# Side-chain replacements in an antibody Fv against a Poribacteria nucleotidyl transferase domain protein

The target is the polymerase nucleotidyl transferase domain-containing protein from Poribacteria bacterium.

Target sequence: MVDLKDIQATCDDIVREFAPLKIILFGSYADGTPTEDSDVDLLVVMPIPESQTRHQAVEIRRRIPRRFRMDVIVRSPEEIAYRVSHNDWFLREITQEGQVLYESVDAGMGPES

Starting Fv, numbered sequentially along each chain: VH: EVKLVESEGGLVQPGSSMKFSCTASGFNFSKFYMAWVRQVPGKGLEWVANIRRRSKRPDYLDSLKSRFIISRDNAKNILYLQMSSLKSEDTATYYCARKFIFYGIDYWGQGTTLTVSS VL: DIVMTQSQKFMSTSVGDRVSVTCKASQNIGYMLAWYQQKPGQSPKALIYSSDTKFSGVPDRFTGSGSGTDFTLTINNVQSEDLAYFCQQTFNKKNTFGGGTKLEIK

A model of the two together, with the target as the first chain:
């Protein structure tokens, strides 16, 4: 099982290296049903063209120190809005119900530290 | 300042229904998972329910699943707990709680007391 | 379900002492444990998450330790109040709590 501190440390590294708009945890760790074989699932929201998102996910995995197995998905805000409005239930679930680990704007007085 | 304020409690008969509300302020309510936790007089704390950001697929203590409904109104910054078919063992102080990281709690309301007595 | 056991319901101590409150999980939960403080007539307050990490504003006299099944909250320089301490597993969504440990201050 992956420690919450390691998830937070990885989130902090991604923020430092890539300056994303938002990082959202989804999957079994967000649902409270992780097993020993579960990957940590992260959506990283970045303002980049759709054609570059797969490469960006590879770069995040390559440059961030490996603390655990993780699955990284990169999407832009525009792609999220489009796909959510067009019946992408998977991306809708992540963005509406996932646990926000980081958000770059002044989004309240109690962000995760 | 983060604040969680529960509605007034009460004394009800067994078999009755009751709904608590919790008004949240000082933070972006829609960003956070929320929970209800109860404390039976003279006993420990018992988790009641969790809810994610948009109210889909809440989680309940198994014994309460058929009688309790957690919900939220993100436009009004209010968390709810609807309780039906109340029993004497539901007598407790009920706390509104904000979730921190996965399932930890970083802020608790002041609590509201439900008494179920025949 | 994961059972959290605080074997000492009451502990006698004096102001200025160092005390250790223990918590045992019925299975390996890694570091996924939180600690809460509750004063009489008040709601619980968060102290520690992930076994050893203090929430913002928590005094340095509180220290968490342990992993797996055995966890300890160490309180240095005990203050003059009846206080209760609860552990909670954060390993899964059911979030079970220990029964609590109350300090009785002489």
């Amino acid at each position: 099982m992956v420690d919450l501190k390691d998830i937070q440390a990885t989130c902090d590294d991604i923020v430092r290296e890539f300056a994303p708009l938002k990082i959202i945890l989804f999957g079994s760790y967000a649902d409270g049903t992780p097993t020993e074989d579960s990957d940590v699932d992260l959506l990283v929201v970045m303002p980049i063209p759709e054609s570059q998102t797969r490469h960006q996910a590879v770069e995040i995995r390559r440059r961030i120190p490996r603390r655990f197995r993780m699955d990284v998905i990169v999407r832009s805000p525009e792609e999220i809005a489009y796909r959510v409005s067009h019946n992408d239930w998977f991306l809708r679930e992540i963005t509406q119900e996932g646990q926000v680990l980081y958000e770059s704007v002044d989004a309240g007085m109690g962000p995760e530290s | 300042e983060v604040k969680l304020v529960e509605s007034e409690g009460g004394l009800v008969q067994p078999g009755s229904s009751m709904k608590f509300s919790c008004t949240a302020s000082g933070f972006n309510f829609s960003k956070f998972y929320m929970a209800w936790v109860r404390q039976v007089p003279g006993k420990g704390l018992e988790w009641v329910a969790n809810i994610r950001r948009r109210s889909k697929r809440p989680d309940y203590l198994d014994s309460l699943k058929s009688r309790f409904i957690i919900s939220r109104d993100n436009a009004k910054n209010i968390l709810y707990l609807q309780m039906s078919s109340l029993k004497s063992e539901d007598t407790a102080t009920y706390y509104c709680a904000r979730k921190f990281i996965f399932y930890g709690i970083d802020y608790w309301g002041q609590g509201t007391t439900l008494t179920v007595s025949s | 379900d994961i059972v959290m056991t605080q074997s000492q319901k009451f502990m006698s101590t004096s102001v200025g002492d160092r005390v250790s409150v223990t918590c045992k999980a019925s299975q390996n939960i890694g570091y996924m444990l939180a600690w809460y403080q509750q004063k009489p007539g008040q709601s619980p307050k968060a102290l520690i998450y992930s076994s050893d990490t203090k929430f913002s504003g928590v005094p340095d006299r509180f220290t968490g330790s342990g992993s797996g099944t055995d966890f300890t909250l160490t309180i240095n320089n005990v203050q003059s109040e009846d206080l209760a301490y609860f552990c909670q597993q954060t390993f899964n969504k059911k979030n079970t709590f220990g029964g609590g440990t109350k300090l009785e201050i002489k």

All structures and outcomes here are computed predictions rather than measurements, and real binding may differ.

## Trial 1: heavy-chain K31N

Heavy-chain K31N, in CDR-H1, is predicted to boost binding. The lysine rests against target V100. Asparagine keeps that contact and adds a hydrogen bond to target E103, so a short amide seems to suit these strand residues better than a long, flexible amine. Elsewhere, heavy-chain F102 gains a backbone hydrogen bond to target Q99, while light-chain K93 loses its backbone bond to target G32. K31N enters the parent sequence.

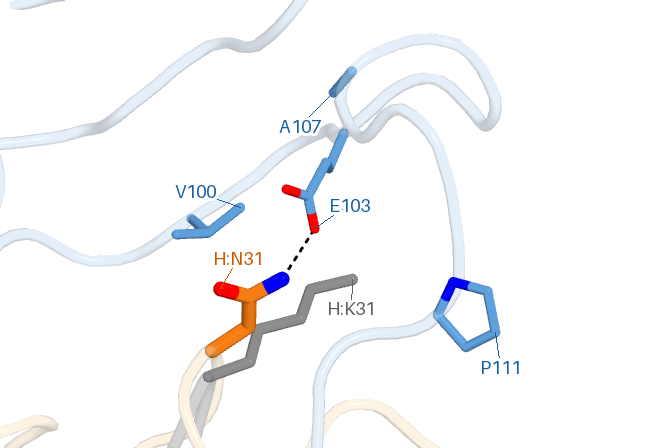
Heavy-chain K31N near target V100 and E103, with the old side chain gray, the new one orange and target residues blue. Each close-up shows one of several predicted models, with close polar atoms joined by dashes; the description keeps to bonds found in a majority of the models.

## Trial 2: heavy-chain Y33W and light-chain M32Y

Heavy-chain Y33W with light-chain M32Y ranks far worse. In the parent, the CDR-H1 tyrosine hydrogen-bonds to the backbone of target E97 and lies against G98 and Q99, while the CDR-L1 methionine touches target M1. The variant cannot be placed reliably on the target, so there are no new contacts to read. Both replacements add bulk, and crowding at either site is possible.

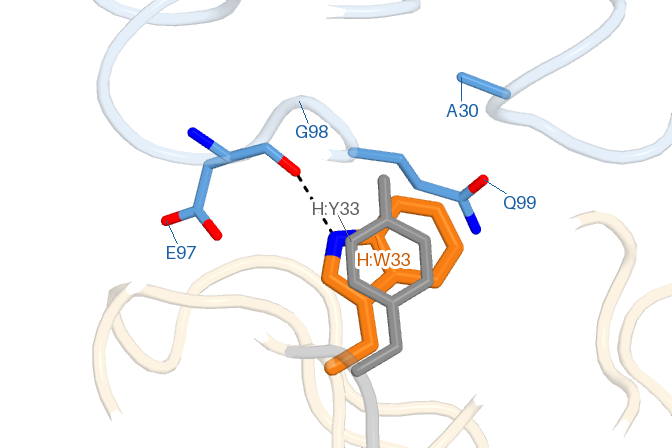
Heavy-chain Y33W with target A30, E97, G98 and Q99.

## Trial 3: light-chain Y31K

Predicted binding is essentially unchanged by light-chain Y31K, in CDR-L1. The tyrosine leans on target D3. Lysine turns that contact into a salt bridge but also brings positive charge close to target K5, and the attraction and repulsion may cancel. The parent sequence keeps its tyrosine.

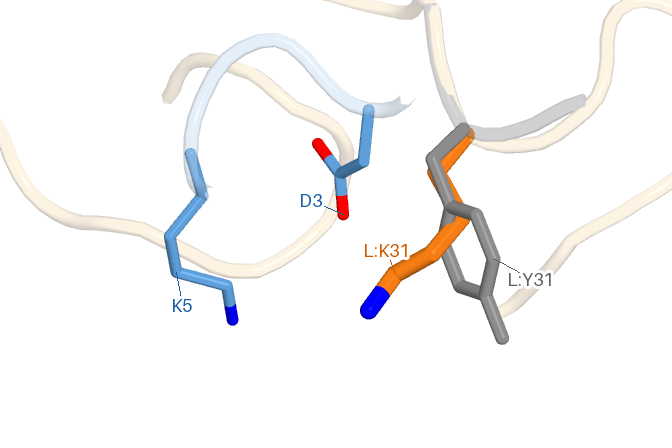
Light-chain Y31K beside target D3 and K5.

## Trial 4: heavy-chain R57Y and light-chain K54R

Heavy-chain R57Y with light-chain K54R is predicted to be tolerated, without any gain. In CDR-H2, the arginine's salt bridge to target E93 gives way to a tyrosine that hydrogen-bonds to and rests against the same glutamate, apparently a fair exchange. Light-chain position 54, in CDR-L2, has no lasting contact with the target as either residue. Neither replacement is kept.

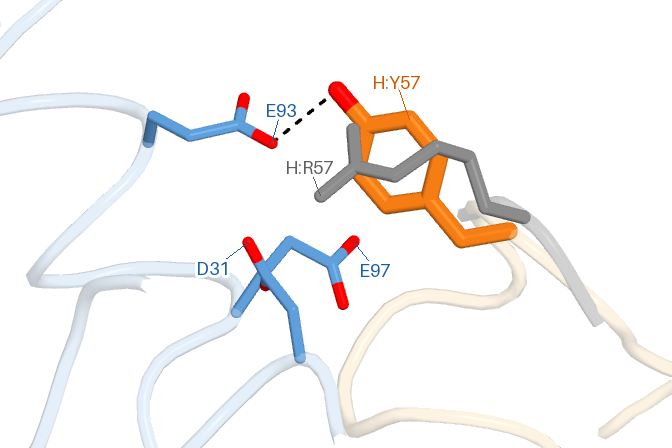
Heavy-chain R57Y with target D31, E93 and E97.

## Trial 5: heavy-chain R54M

With heavy-chain R54M, in CDR-H2, the design ranks about the same. Methionine lies along target Q96 and E97 as arginine does, and its backbone still hydrogen-bonds to E97. This suggests that the arginine's charge contributes little, even beside a glutamate. The parent sequence stands.

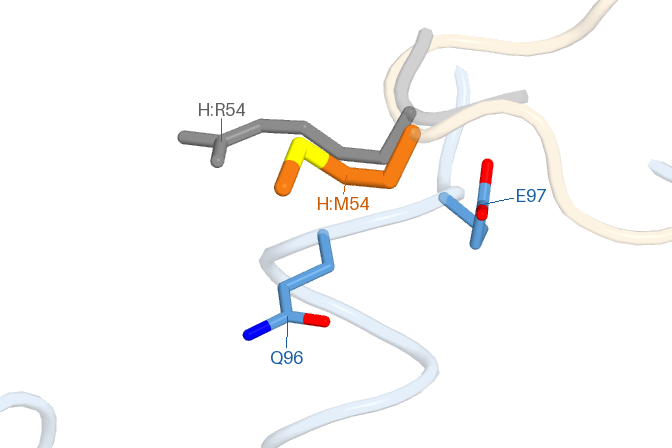
Heavy-chain R54M beside target Q96 and E97.

## Trial 6: heavy-chain N31Y/S55D

The modelled interaction gets much weaker with heavy-chain N31Y/S55D. Tyrosine preserves the contact with target V100 and the hydrogen bond to E103. In CDR-H2, a serine that only grazes target E97 becomes an aspartate, which makes a backbone hydrogen bond to E97 but puts its carboxylate near both E93 and E97. Heavy-chain Y33 also loses its packing against target G98 and Q99. Repulsion from the acidic helix is a plausible cause, although the replacements are not tested separately. Both are dropped.

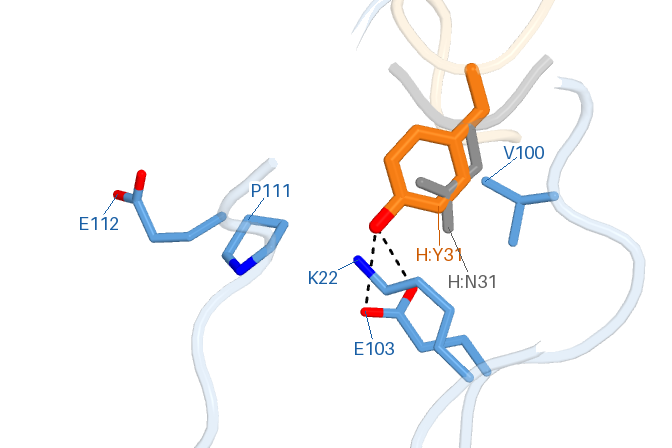
Heavy-chain N31Y with target K22, V100 and E103.

## Trial 7: heavy-chain R54T and light-chain Y31R

Heavy-chain R54T with light-chain Y31R is predicted to be advantageous. Threonine retains the packing against target Q96 and E97 and the backbone bond to E97, and its hydroxyl now bonds to that glutamate too. Nearby, heavy-chain K56 lets go of target E93 and E97. The new light-chain arginine forms a salt bridge with target D3 while sitting close to K5.

Since lysine makes similar light-chain contacts to no benefit in trial 3, the threonine hydroxyl is a tempting explanation, but the gain can only be assigned to the pair. Both join the parent sequence.

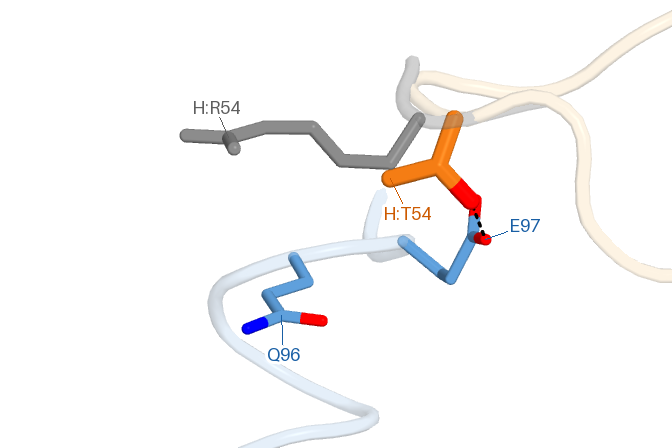
Heavy-chain R54T beside target Q96 and E97.

## Trial 8: light-chain F91I/N92G

Predicted binding is improved by light-chain F91I/N92G, in CDR-L3. Phenylalanine sits against target M1, whereas isoleucine only brushes M1 and G32. Next door, the asparagine's marginal contact with target G32 becomes a main-chain hydrogen bond from glycine. Glycine's conformational freedom, perhaps helped by a smaller neighbour, may let the backbones meet. The pair is carried forward, even though heavy-chain R52 loses packing with target D31 and light-chain S50 loses a hydrogen bond to target D3.

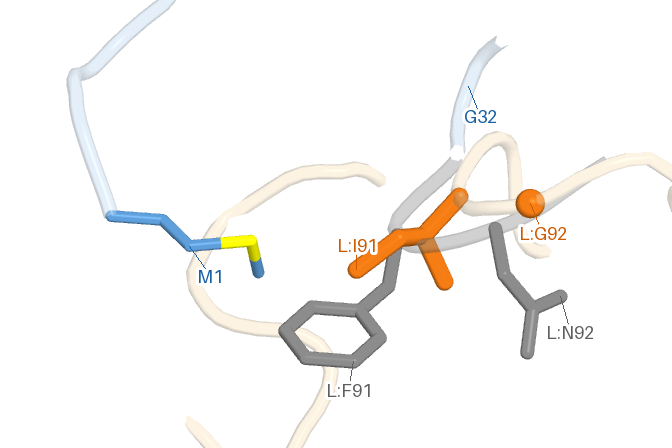
Light-chain F91I/N92G with target M1 and G32.

## Trial 9: heavy-chain Y33W/R57Y

Heavy-chain Y33W/R57Y is predicted to diminish binding sharply. In the current parent, heavy-chain Y33 hydrogen-bonds to the backbone of target E97 and Q99. Tryptophan keeps the E97 bond but loses the Q99 bond and the packing against G98. Tyrosine at heavy-chain 57 again trades a salt bridge to target E93 for a hydrogen bond, and this time heavy-chain R52 loses its bridge to E93 too. Because R57Y is tolerated in trial 4, albeit in an earlier parent, suspicion falls mainly on the tryptophan. Neither is retained.

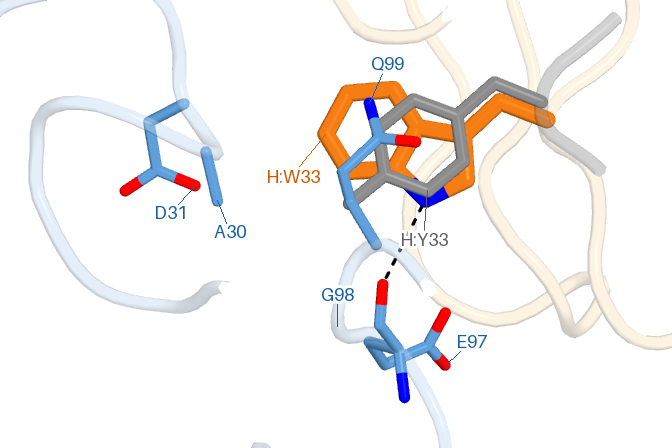
Heavy-chain Y33W among target A30, D31, E97, G98 and Q99.

## Trial 10: heavy-chain Y33W/F102M

Combining heavy-chain Y33W/F102M is predicted to be severely damaging. Tryptophan again gives up the backbone bond to target Q99 and the contact with G98. In CDR-H3, phenylalanine nestles against target L4 and I7, a hydrophobic helix surface well suited to an aromatic ring, while methionine lies against target Y29 and G32 instead. Either change could contribute, and the parent sequence stays as it is.

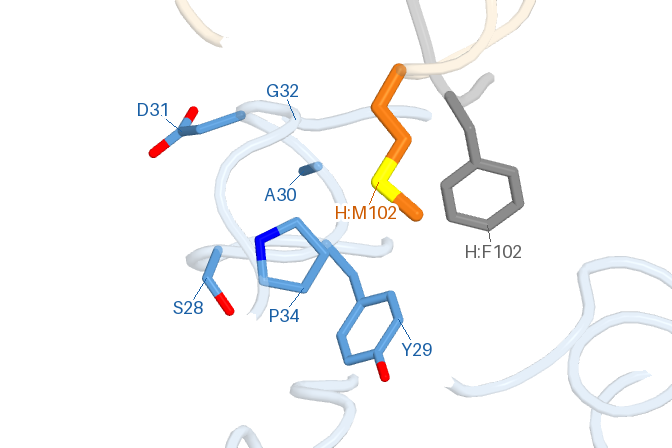
Heavy-chain F102M near target Y29 and G32, with the old binder superimposed on the new pose.

## Trial 11: heavy-chain F100I/F102M

The CDR-H3 pair, heavy-chain F100I/F102M, ranks worse. Position 100 is peripheral either way, skimming target Q99 as phenylalanine and L4 as isoleucine. Methionine at 102 again leaves target L4 and I7, settling against Y29, G32 and P34. With heavy-chain Y33 intact, this points to the value of the aromatic contact with the helix, though a cost from F100I cannot be excluded. The pair is set aside.

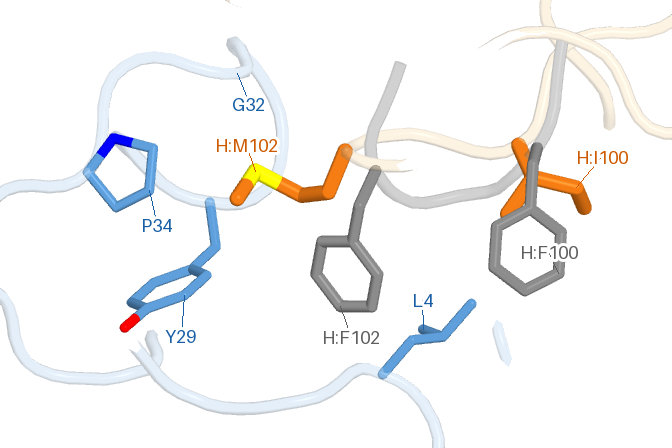
Heavy-chain F100I/F102M with target L4, Y29, G32 and P34, the old binder overlaid on the new pose.

## Trial 12: heavy-chain Y33W/F102V

Predicted binding is greatly reduced by heavy-chain Y33W/F102V. Of the tyrosine's contacts, tryptophan retains only the hydrogen bond to the backbone of target E97. Valine loses target L4 and I7 and makes just glancing contact with Y29 and A30, probably being too short to stand in for the ring. Neither replacement is adopted.

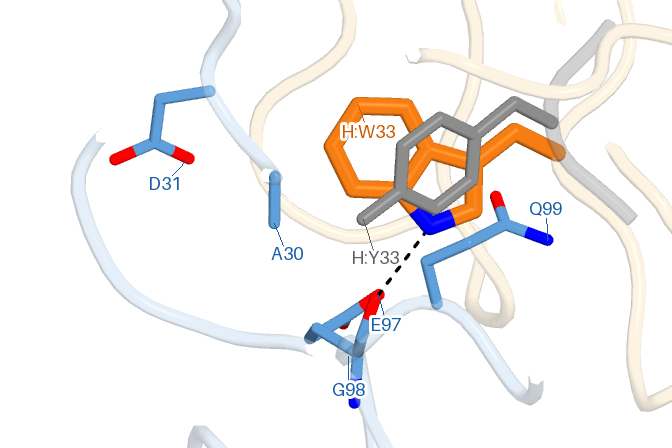
Heavy-chain Y33W alongside target A30, D31 and E97 to Q99.

## Trial 13: heavy-chain T54K/R98H

Heavy-chain T54K/R98H ranks far worse than the parent sequence. Lysine keeps the packing and backbone bond at position 54 but loses the hydroxyl's bond to target E97, while heavy-chain K56 re-engages target E93 and E97. Position 98, at the base of CDR-H3, has no persistent target contact before or after. These contacts hardly explain so large a drop, and R98H may act indirectly on the loop's shape. Both are discarded.

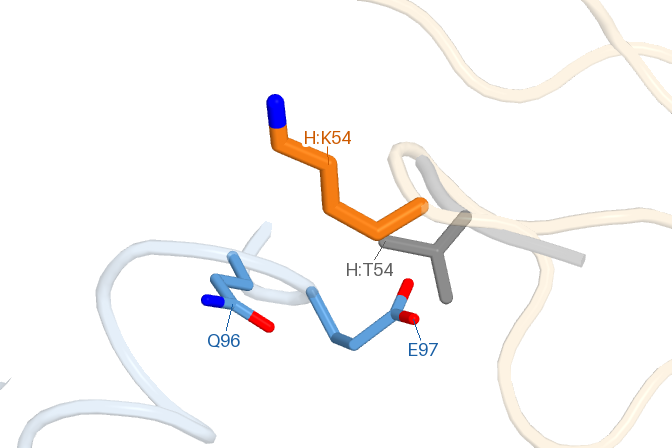
Heavy-chain T54K beside target Q96 and E97.

## Trial 14: heavy-chain R57P/Y107R

With heavy-chain R57P/Y107R, the modelled interaction gets weaker. Proline removes the salt bridge to target E93, and contacts shift along CDR-H2. Heavy-chain R52 loses its own bridge to E93 as K56 gains one, and heavy-chain S55 picks up hydrogen bonds to target E97. Heavy-chain Y33 also loses its bond to target Q99. Proline may be reshaping the loop, although position 107 in CDR-H3, which engages the target as neither residue, could matter indirectly. The pair is not kept.

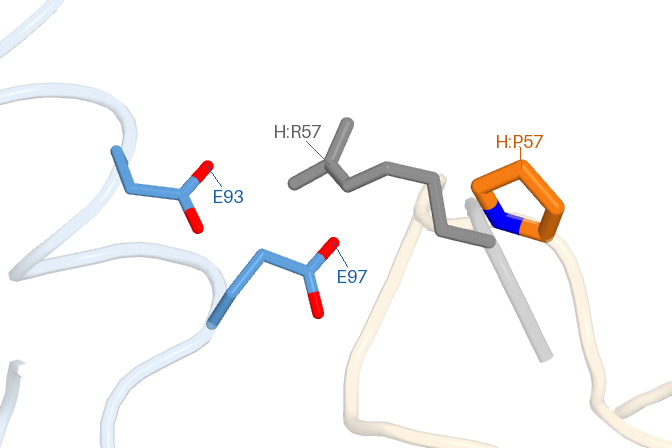
Heavy-chain R57P with target E93 and E97.

## Trial 15: light-chain S50R

Light-chain S50R, in CDR-L2, is predicted to diminish binding. The serine has no stable target contact in this parent, whereas arginine reaches target M1 and forms a salt bridge with D3. Heavy-chain F102 also gains contact with target L25. The contacts do not account for the loss, though the cost of desolvating and ordering a long charged side chain might. Serine stays.

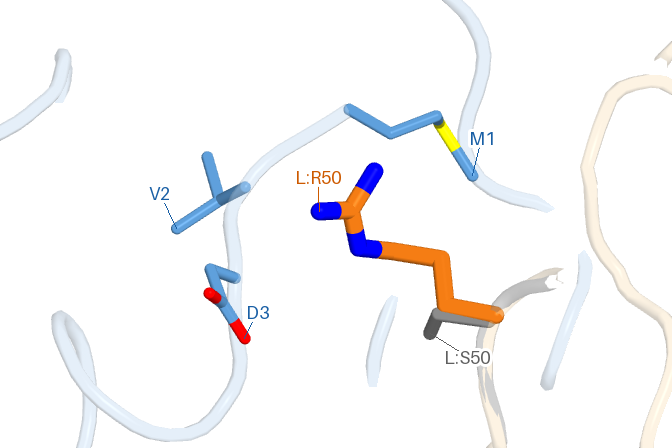
Light-chain S50R near target M1, V2 and D3, with the old binder superimposed on the new pose.

## Heavy-chain K31N/R54T with light-chain Y31R/F91I/N92G

The best design carries the replacements from trials 1, 7 and 8. It ranks far better than the starting Fv, and its interface is predicted with confidence.

Final sequence: VH: EVKLVESEGGLVQPGSSMKFSCTASGFNFSNFYMAWVRQVPGKGLEWVANIRRTSKRPDYLDSLKSRFIISRDNAKNILYLQMSSLKSEDTATYYCARKFIFYGIDYWGQGTTLTVSS VL: DIVMTQSQKFMSTSVGDRVSVTCKASQNIGRMLAWYQQKPGQSPKALIYSSDTKFSGVPDRFTGSGSGTDFTLTINNVQSEDLAYFCQQTIGKKNTFGGGTKLEIK

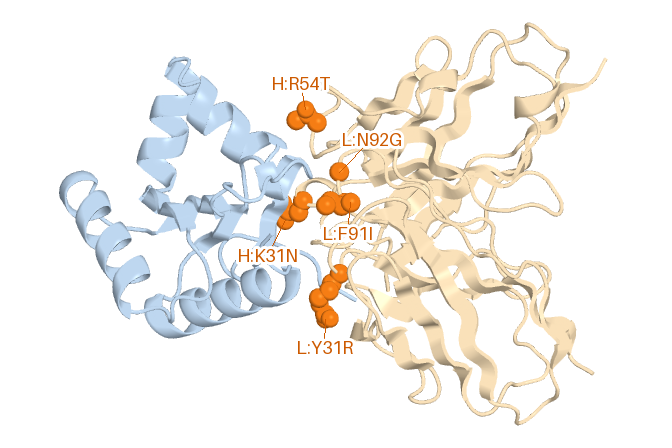
The whole final complex, with the target pale blue, the binder pale orange and side chains that differ from the start as orange spheres.

## What this target wants from a binder

The predictions favor a heavy-chain grip on the target segment from E93 to E103. Heavy-chain Y33 and R53 hydrogen-bond to its backbone, while R52 and R57 pair with target E93, and R52 also with target D31. Short polar side chains suit heavy-chain 31 and 54, where asparagine bonds to target E103 and threonine to target E97. Heavy-chain F102 supplies an aromatic ring for target L4 and I7.

The light chain plays a smaller part, with T53 meeting target K5, and G92, introduced together with I91, bonding to the backbone of target G32. Light-chain R31 is retained, though its salt bridge is not among the final model's main contacts.

The models disfavor variants with tryptophan at heavy-chain 33, methionine or valine at 102, aspartate at 55, proline at 57 or the T54K/R98H pair, with the caveat that none of these replacements is tested alone. Nor do they reward a salt bridge for its own sake: single replacements that place a positive charge by target D3 leave predicted binding unchanged or reduced.